# An antibody Fv against an ABM domain-containing protein

Target, a bacterial ABM domain-containing protein: MSQFAIFVTIKLKPGNTDAFRALILENAEAAIRDEEVCQQFQVLNDESDPDTFFFYEVYTDAAGLDKHRETPHYQKYIAASDAMIADRNIQRCTLDAVNLKG

Starting Fv: VH: QVQLVQSGAEVKKPGASVKVSCKAFGYGVTYAIIHWVRQAPGQGLEWVGWIELGKGETNYAQKFQGRVTMTRDTSISTAYMELSRLRSDDTAVYYCARGLALDHGSTNLPFWGQGTMVTVSS VL: DIQMTQSPSSVSASVGDRVTIACRASQSINNQLNWYQQRPGKAPQLLIYAASNLASGVPSRFSGSGSGTDFTLTINSLQPEDFATYYCQQGDEYPLTFGGGTKLEIK

Here is the predicted structure of the unmutated complex.
Amino acid sequence: MSQFAIFVTIKLKPGNTDAFRALILENAEAAIRDEEVCQQFQVLNDESDPDTFFFYEVYTDAAGLDKHRETPHYQKYIAASDAMIADRNIQRCTLDAVNLKG
Amino acid sequence: QVQLVQSGAEVKKPGASVKVSCKAFGYGVTYAIIHWVRQAPGQGLEWVGWIELGKGETNYAQKFQGRVTMTRDTSISTAYMELSRLRSDDTAVYYCARGLALDHGSTNLPFWGQGTMVTVSS
Amino acid sequence: DIQMTQSPSSVSASVGDRVTIACRASQSINNQLNWYQQRPGKAPQLLIYAASNLASGVPSRFSGSGSGTDFTLTINSLQPEDFATYYCQQGDEYPLTFGGGTKLEIK
């Protein structure tokens, strides 16, 4: 029952917000479309700091994240976005509950 | 394409130090976690530690605490491992390796350098 | 530290054979078990991660199974390039630790 989640904080170098958003939205869409192991991929942008993004990603287990990182869409995302990133933090989590409306 | 290229073979006397380099290419090289793993002749693999290229954080196996120092030069995406007070049982091939992940919580190693032979003999 | 025990230490087999290699951890490592192939004079290459997931580019004749403390690597229909030494490695906690290796030799 326990799925694996990560919470990612990305701080960008100045001037990269729009380009980065395009890259991460493409990656997130492809992950959900193409990867059985990727259960959720939510992309958030900090209202008070447009150069800060958060991702909430859920996988069937920790190996799901490793599989994601082998995909062509991840490789494209990371290759294009790596130079835009000033700081990165990843928190690895066990998903204890899912509470969705409906 | 991720690639790790290591410095050449070293011959050292007991009591000396050796510094091995590992230059990283490909995505994520500014934040990558570089692991060091050694293999004595005819023996298995032994984890030495890791260094994070971005912030320089390190984690060493207890066996090497006080003798190993890992550093990096972010301008050339290069990790270094220095082992001091060498003795004959430090003779080994020293590998650098990295994962797909840019955090130390992912602990499988798909990418390896070619290895650096360090020979310690009188 | 988590101790990893591989068996057998060596095995002789023929091209086309099916081979299994066992690995046991001294405590539960959940599914955090990786397998590597090492050819003579070369660096290790990742085959399997998280017990059962094939690494990129690895042929489907390789498979892994197990969880907790007991794990196996299976090679179906051995090919000439499969004669090498195989290592398991736990990734559940630091220090990362490896099994002693299994040398697969041509019969």

The site has a helical part, including D66, K67, R69, E70, Q75, I78 and D82, and a strand part, including V8 and the stretch from A86 to R92. Charged side chains lie among hydrophobic ones in both.

Binder residues are marked VH or VL, unmarked residues belong to the target, and numbering is sequential along each chain. Each candidate is compared with the working design, the best one so far. All structures and binding effects here, however plausible, are computed rather than measured.

## The CDR loops at the helices and nearby strand

Q: VH D103, in CDR-H3, forms salt bridges with R69 and R92 and rests against I90. Is VH D103W an upgrade?

A: No, a large predicted downgrade. The candidate cannot be placed reliably on the target. Tryptophan removes a negative charge that pairs with arginines, which probably accounts for much of the loss.

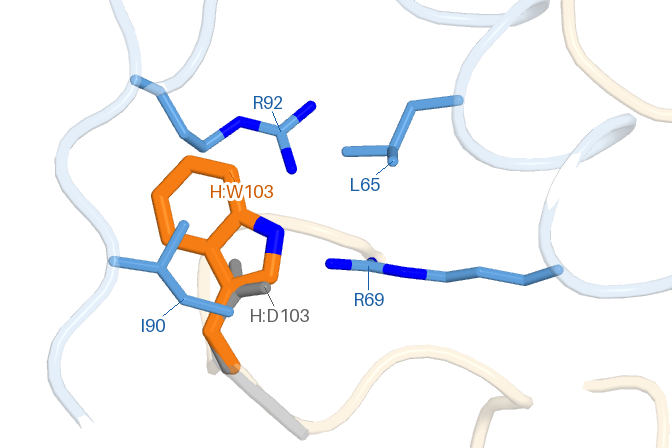
VH D103W overlaid on the working design's pose near R69, I90 and R92, with the old side chain gray, the new one orange and target residues blue. Dashes in these pictures mark polar contacts in a single prediction; the discussion ignores those that don't recur across predictions.

Q: VH Y27, in CDR-H1, hydrogen-bonds to Q75 and lies against Q75 and I78. Is VH Y27R expected to enhance or reduce affinity?

A: It is expected to reduce it sharply. The arginine's position is uncertain, but a flexible, charged chain seems a poor substitute for a flat ring on this uncharged patch of helix.

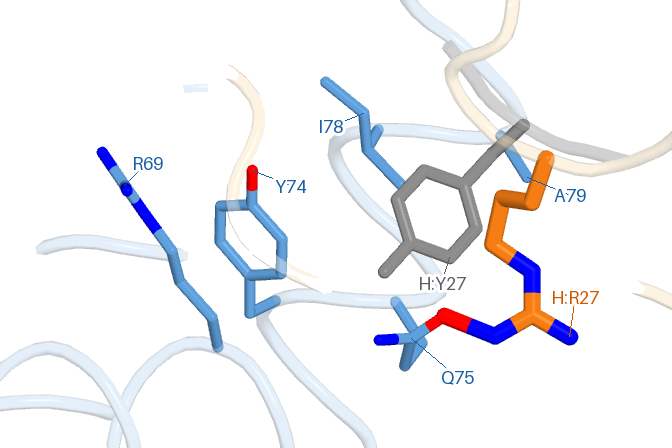
VH Y27R with target residues Y74, Q75, I78 and A79.

Q: VL A50, in CDR-L2, only grazes A63. Does binding drop with VL A50V?

A: Yes, predicted binding drops. No dependable structure shows why, though there may be too little room for a branched side chain.

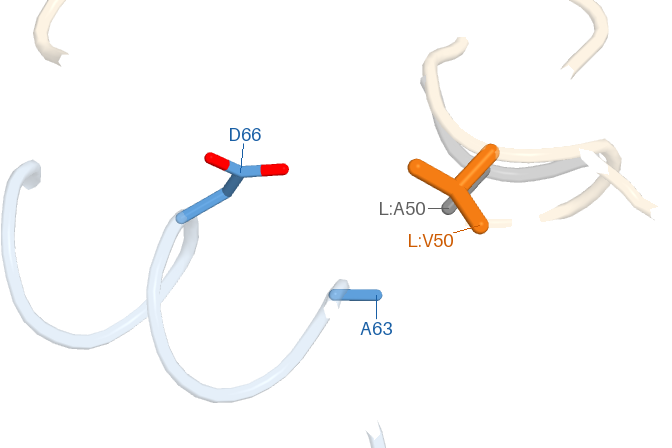
VL A50V with target residues A63 and D66.

Q: VH A101, in CDR-H3, sits against R69. Does binding rise after VH A101V?

A: No, it is predicted to fall steeply, and the binding geometry is left unresolved. Valine's extra bulk may crowd R69 or distort the loop.

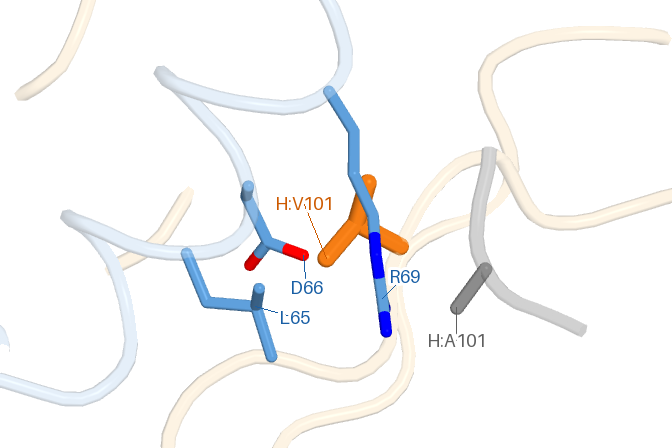
VH A101V overlaid on the working design's pose near L65, D66 and R69.

Q: VH D103 pairs with R69 and R92 beside I90. Does the VH D103Q candidate lose affinity?

A: Yes, much of its predicted affinity is lost, and no trustworthy placement emerges. Glutamine is polar and much smaller than tryptophan, so the missing charge is the likeliest shared cause.

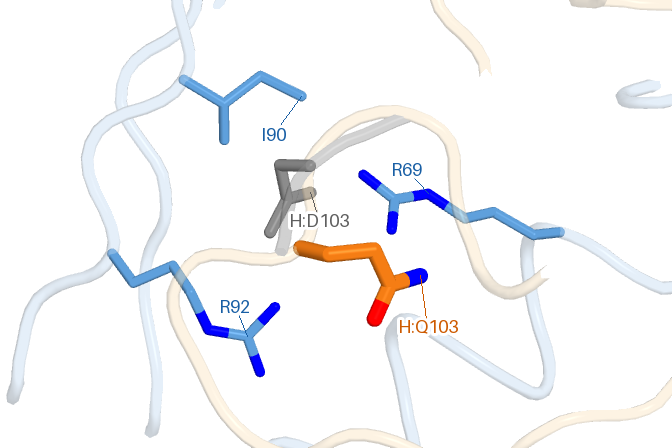
VH D103Q overlaid on the working design's pose near R69, I90 and R92.

## CDR-H1 and the VL framework

Q: VH Y31, in CDR-H1, leans on R88. Is VH Y31F an upgrade?

A: Yes, a predicted upgrade, and it enters the working design. Phenylalanine contacts I85 and D87 as well as R88. Nearby, VH Y27 reaches A79, while VH G28 loses its backbone hydrogen bond to D82. Without the hydroxyl, the ring may settle more closely against the strand.

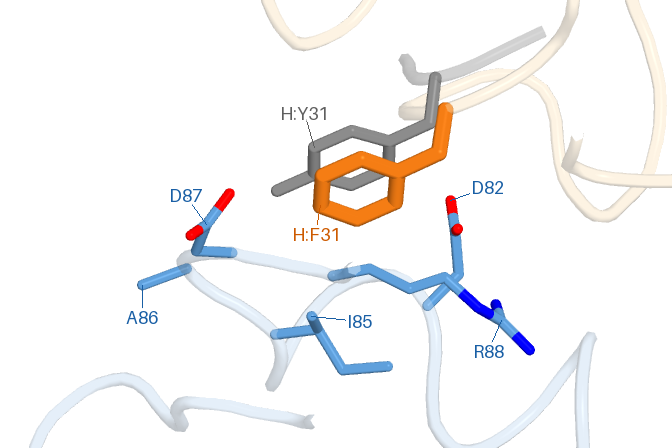
VH Y31F with target residues D82, I85, D87 and R88.

Q: VL Y49, a framework residue, lies across D66, K67 and E70 and hydrogen-bonds to E70. Is VL Y49K expected to enhance or reduce affinity?

A: It is expected to reduce it. Lysine forms a salt bridge with E70, but the ring's packing disappears, as does the hydrogen bond from VL N53 to K67. The charge pair apparently cannot replace that broad contact.

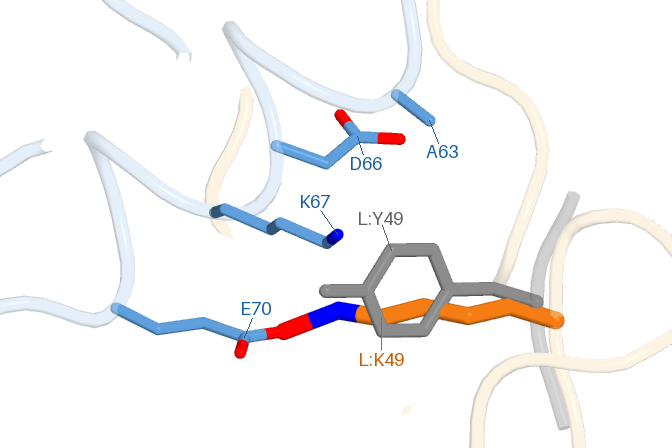
VL Y49K with target residues D66, K67 and E70.

Q: VH F31 now covers I85, D87 and R88. Does binding drop with VH F31L?

A: Yes, modelled binding drops. Leucine keeps only R88, although VH L102 picks up I78. Hydrophobicity alone seems insufficient here, and the reach of a flat ring probably matters.

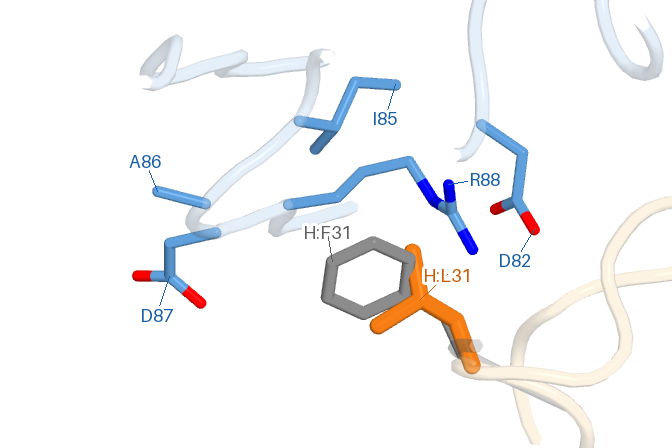
VH F31L with target residues I85, D87 and R88.

## CDR-H3 and CDR-H2 along the strands

Q: VH L102, in CDR-H3, touches R88. Does binding rise after VH L102W?

A: Yes, it is predicted to rise, and the change is kept. Tryptophan spreads over V8, R88, N89 and I90, with a backbone hydrogen bond to R88. VH A101 and VH D103 also gain packing against R69. The wider coverage may help, though the gain could also come from how the loop sits once leucine is gone.

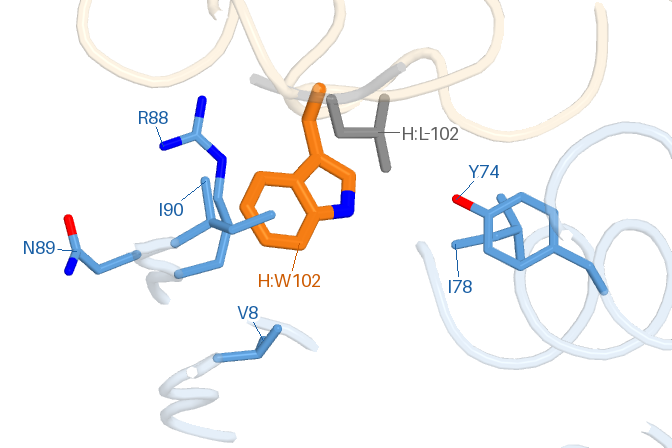
VH L102W with target residues V8, R88, N89 and I90.

Q: VH W102 spans V8, R88, N89 and I90. Does the VH W102E candidate lose affinity?

A: No, computed affinity is roughly preserved, and the working design keeps tryptophan. Glutamate merely brushes R88 and I90, so the contacts do not explain the result. Its charge might suit the nearby arginines, but tryptophan's packing is evidently not essential.

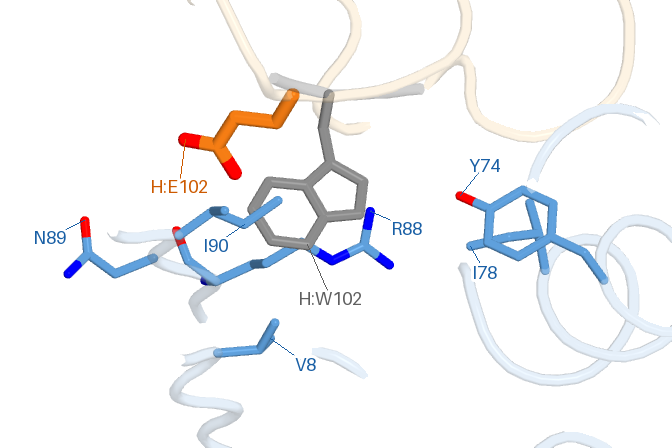
VH W102E with target residues V8, R88, N89 and I90.

Q: VH K55, in CDR-H2, forms a salt bridge with D87. Is VH K55H an upgrade?

A: No, more of a predicted sidegrade, so lysine stays. Histidine hydrogen-bonds to D87. Backbone hydrogen bonds between VH W102 and R88 and between VL S56 and E70 disappear, along with the packing of VH D103 against R69. A polar partner may be all D87 needs.

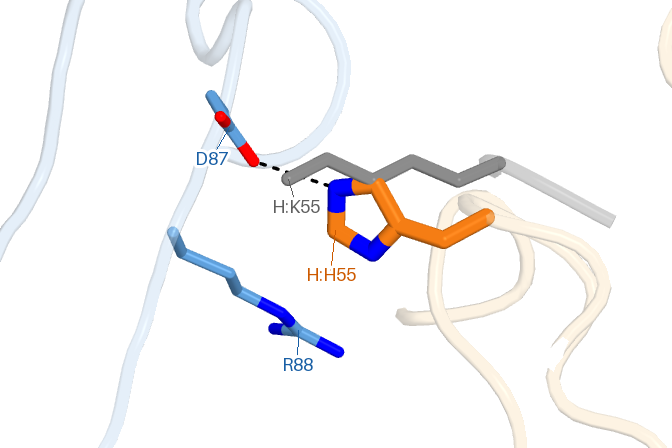
VH K55H with target residues D87 and R88.

Q: VH D103 bridges R69 and R92 and now presses against both R69 and I90. Is VH D103I expected to enhance or reduce affinity?

A: It is expected to reduce it greatly, and the new contacts cannot be assigned with confidence. Aromatic, polar and aliphatic replacements all fare badly, which points to a need for aspartate's negative charge.

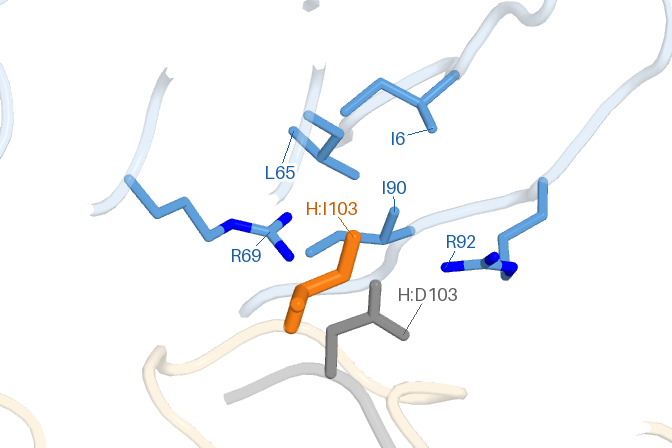
VH D103I with target residues R69, I90 and R92.

## The acidic residues of the helices

Q: VH T30, in CDR-H1, hydrogen-bonds to D82 through both backbone and side chain. Does binding drop with VH T30R?

A: No, predicted binding holds about steady, and threonine stays. Arginine rests on D82 and hydrogen-bonds to the backbone of D82 and I85, but approaches the similarly charged K13. VH A101 and VH D103 lose packing against R69, and VH W102 loses its backbone bond to R88. The gains and costs plausibly cancel.

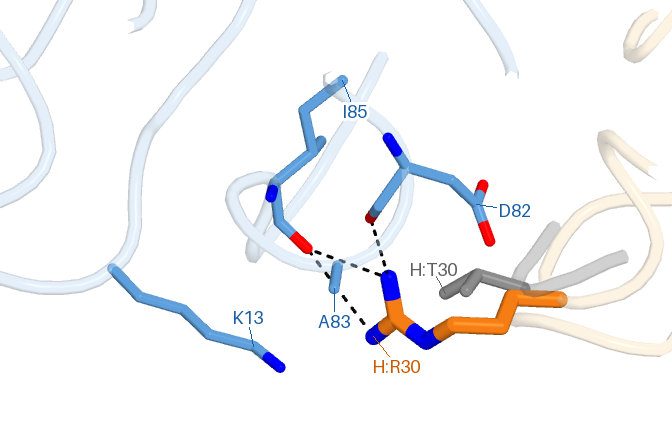
VH T30R with target residues K13, D82 and I85.

Q: VH N108, in CDR-H3, hydrogen-bonds to D66. Does binding rise after VH N108R?

A: No, it is predicted to fall. Arginine forms salt bridges with D66 and E70, lies against D66 and bonds to its backbone. However, VL Y49 loses its hydrogen bond to E70, VH W102 its backbone bond to R88, and VH D103 its packing against R69. The long side chain may win its contacts by unsettling others.

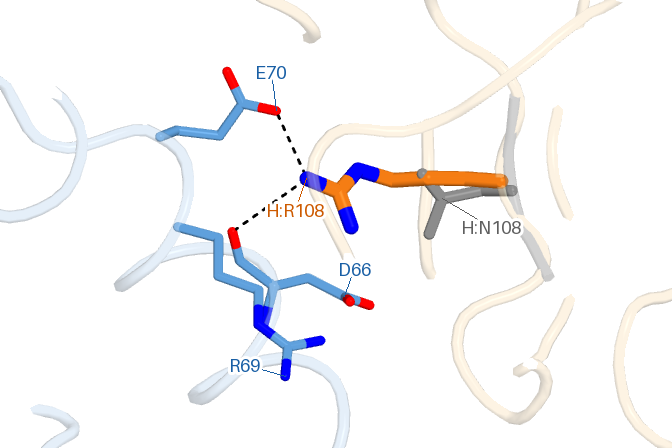
VH N108R with target residues D66, R69 and E70.

Q: VL A55, in CDR-L2, scarcely reaches E70. Does the VL A55L candidate lose affinity?

A: No, it gains predicted affinity and becomes the working design. Leucine settles against E70 while the other contacts hold. It probably fills spare room beside the glutamate, whose carbon stem offers a packing surface despite its charged tip.

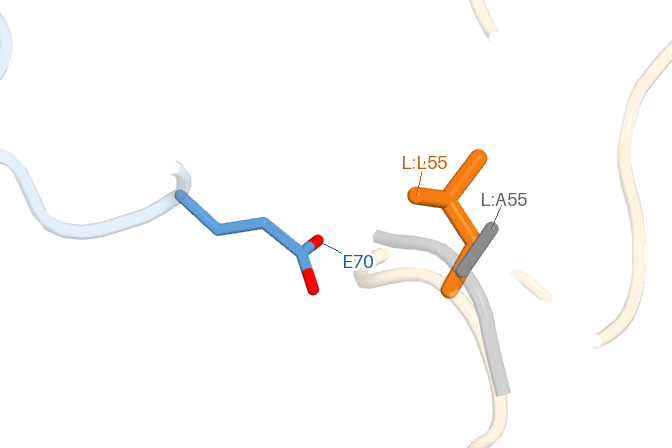
VL A55L with target residue E70.

## The VH loops at R88, R69 and D66

Q: VH E52, in CDR-H2, forms a salt bridge with R88. Is VH E52Y an upgrade?

A: No, a large predicted downgrade. Tyrosine makes only glancing contact with R88. The likely cost is the lost charge pair, with almost no packing in return.

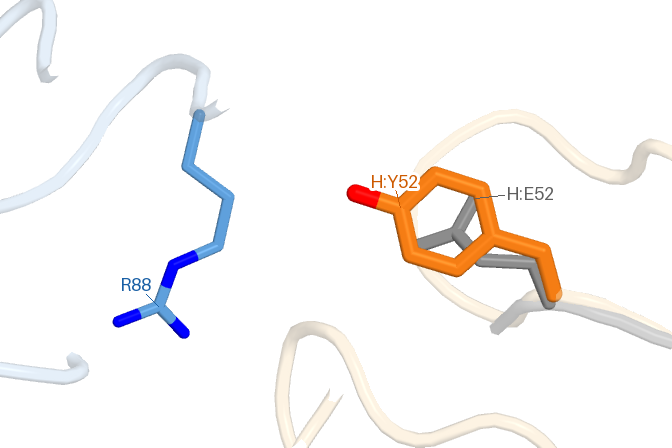
VH E52Y with target residue R88.

Q: VH A101 rests against R69. Is VH A101F expected to enhance or reduce affinity?

A: It is expected to reduce it severely, even though phenylalanine touches Y74 and I90 as well as R69. Together with the valine result, this suggests a tight position where bulk creates strain that added contacts cannot repay.

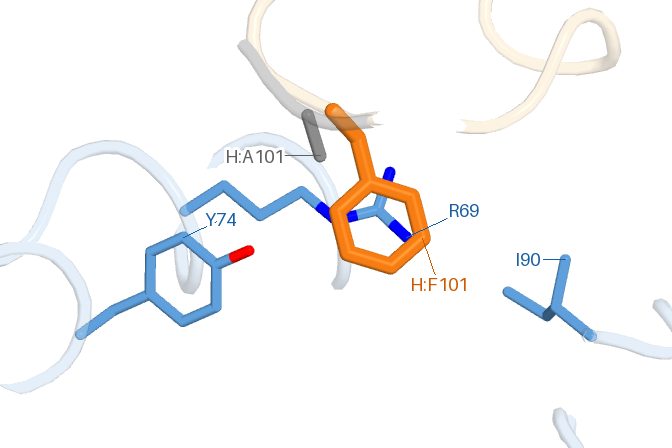
VH A101F with target residues R69, Y74 and I90.

Q: VH S106, in CDR-H3, hydrogen-bonds to D66. Does binding drop with VH S106G?

A: Yes, computed binding drops. Glycine loses that bond and only skims R92, while VH L100 and VH A101 lose their packing against R69. Serine probably both engages D66 and steadies the loop.

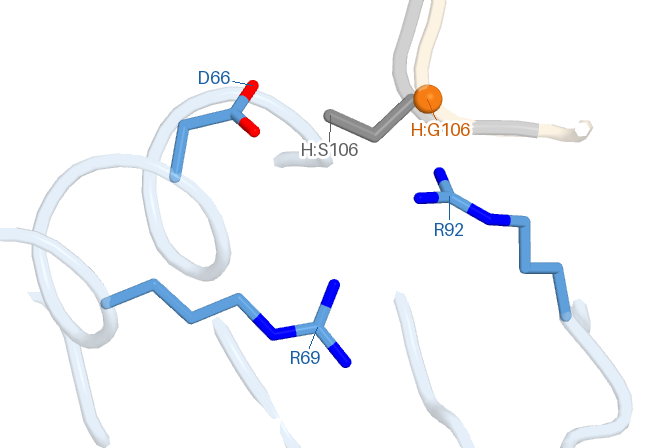
VH S106G with target residues D66, R69 and R92.

## The whole interface

The best design combines VH Y31F/L102W with VL A55L and is predicted to bind far better than the starting Fv, with a confidently modelled interface.

Final Fv: VH: QVQLVQSGAEVKKPGASVKVSCKAFGYGVTFAIIHWVRQAPGQGLEWVGWIELGKGETNYAQKFQGRVTMTRDTSISTAYMELSRLRSDDTAVYYCARGLAWDHGSTNLPFWGQGTMVTVSS VL: DIQMTQSPSSVSASVGDRVTIACRASQSINNQLNWYQQRPGKAPQLLIYAASNLLSGVPSRFSGSGSGTDFTLTINSLQPEDFATYYCQQGDEYPLTFGGGTKLEIK

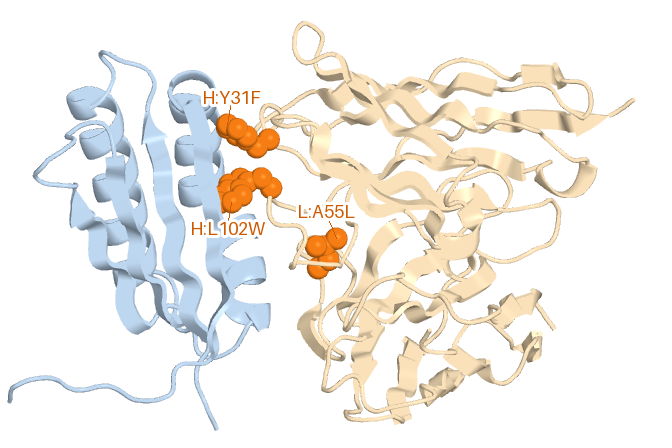
The final complex, with the target pale blue, the binder pale orange and the side chains that differ from the start as orange spheres.

The predictions favor acidic partners for the target's arginines: VH D103 for R69 and R92, and VH E52 for R88. Every uncharged replacement tried at these positions is very costly. They also favor aromatic rings at VH Y27 against Q75 and I78, VH F31 against I85, D87 and R88, and VL Y49 against D66 and E70. Short polar side chains at VH S106 and VH N108 suit D66, and VL L55 adds packing at E70.

There is more freedom at VH 102, where tryptophan beats leucine but glutamate does about as well as tryptophan. VH 55 tolerates histidine, and VH 30 tolerates arginine.

The predictions argue against enlarging VH A101 or VL A50, putting glycine at VH 106, or trading existing contacts for a long, positive side chain at VH 27, VH 108 or VL 49, even where a new salt bridge forms.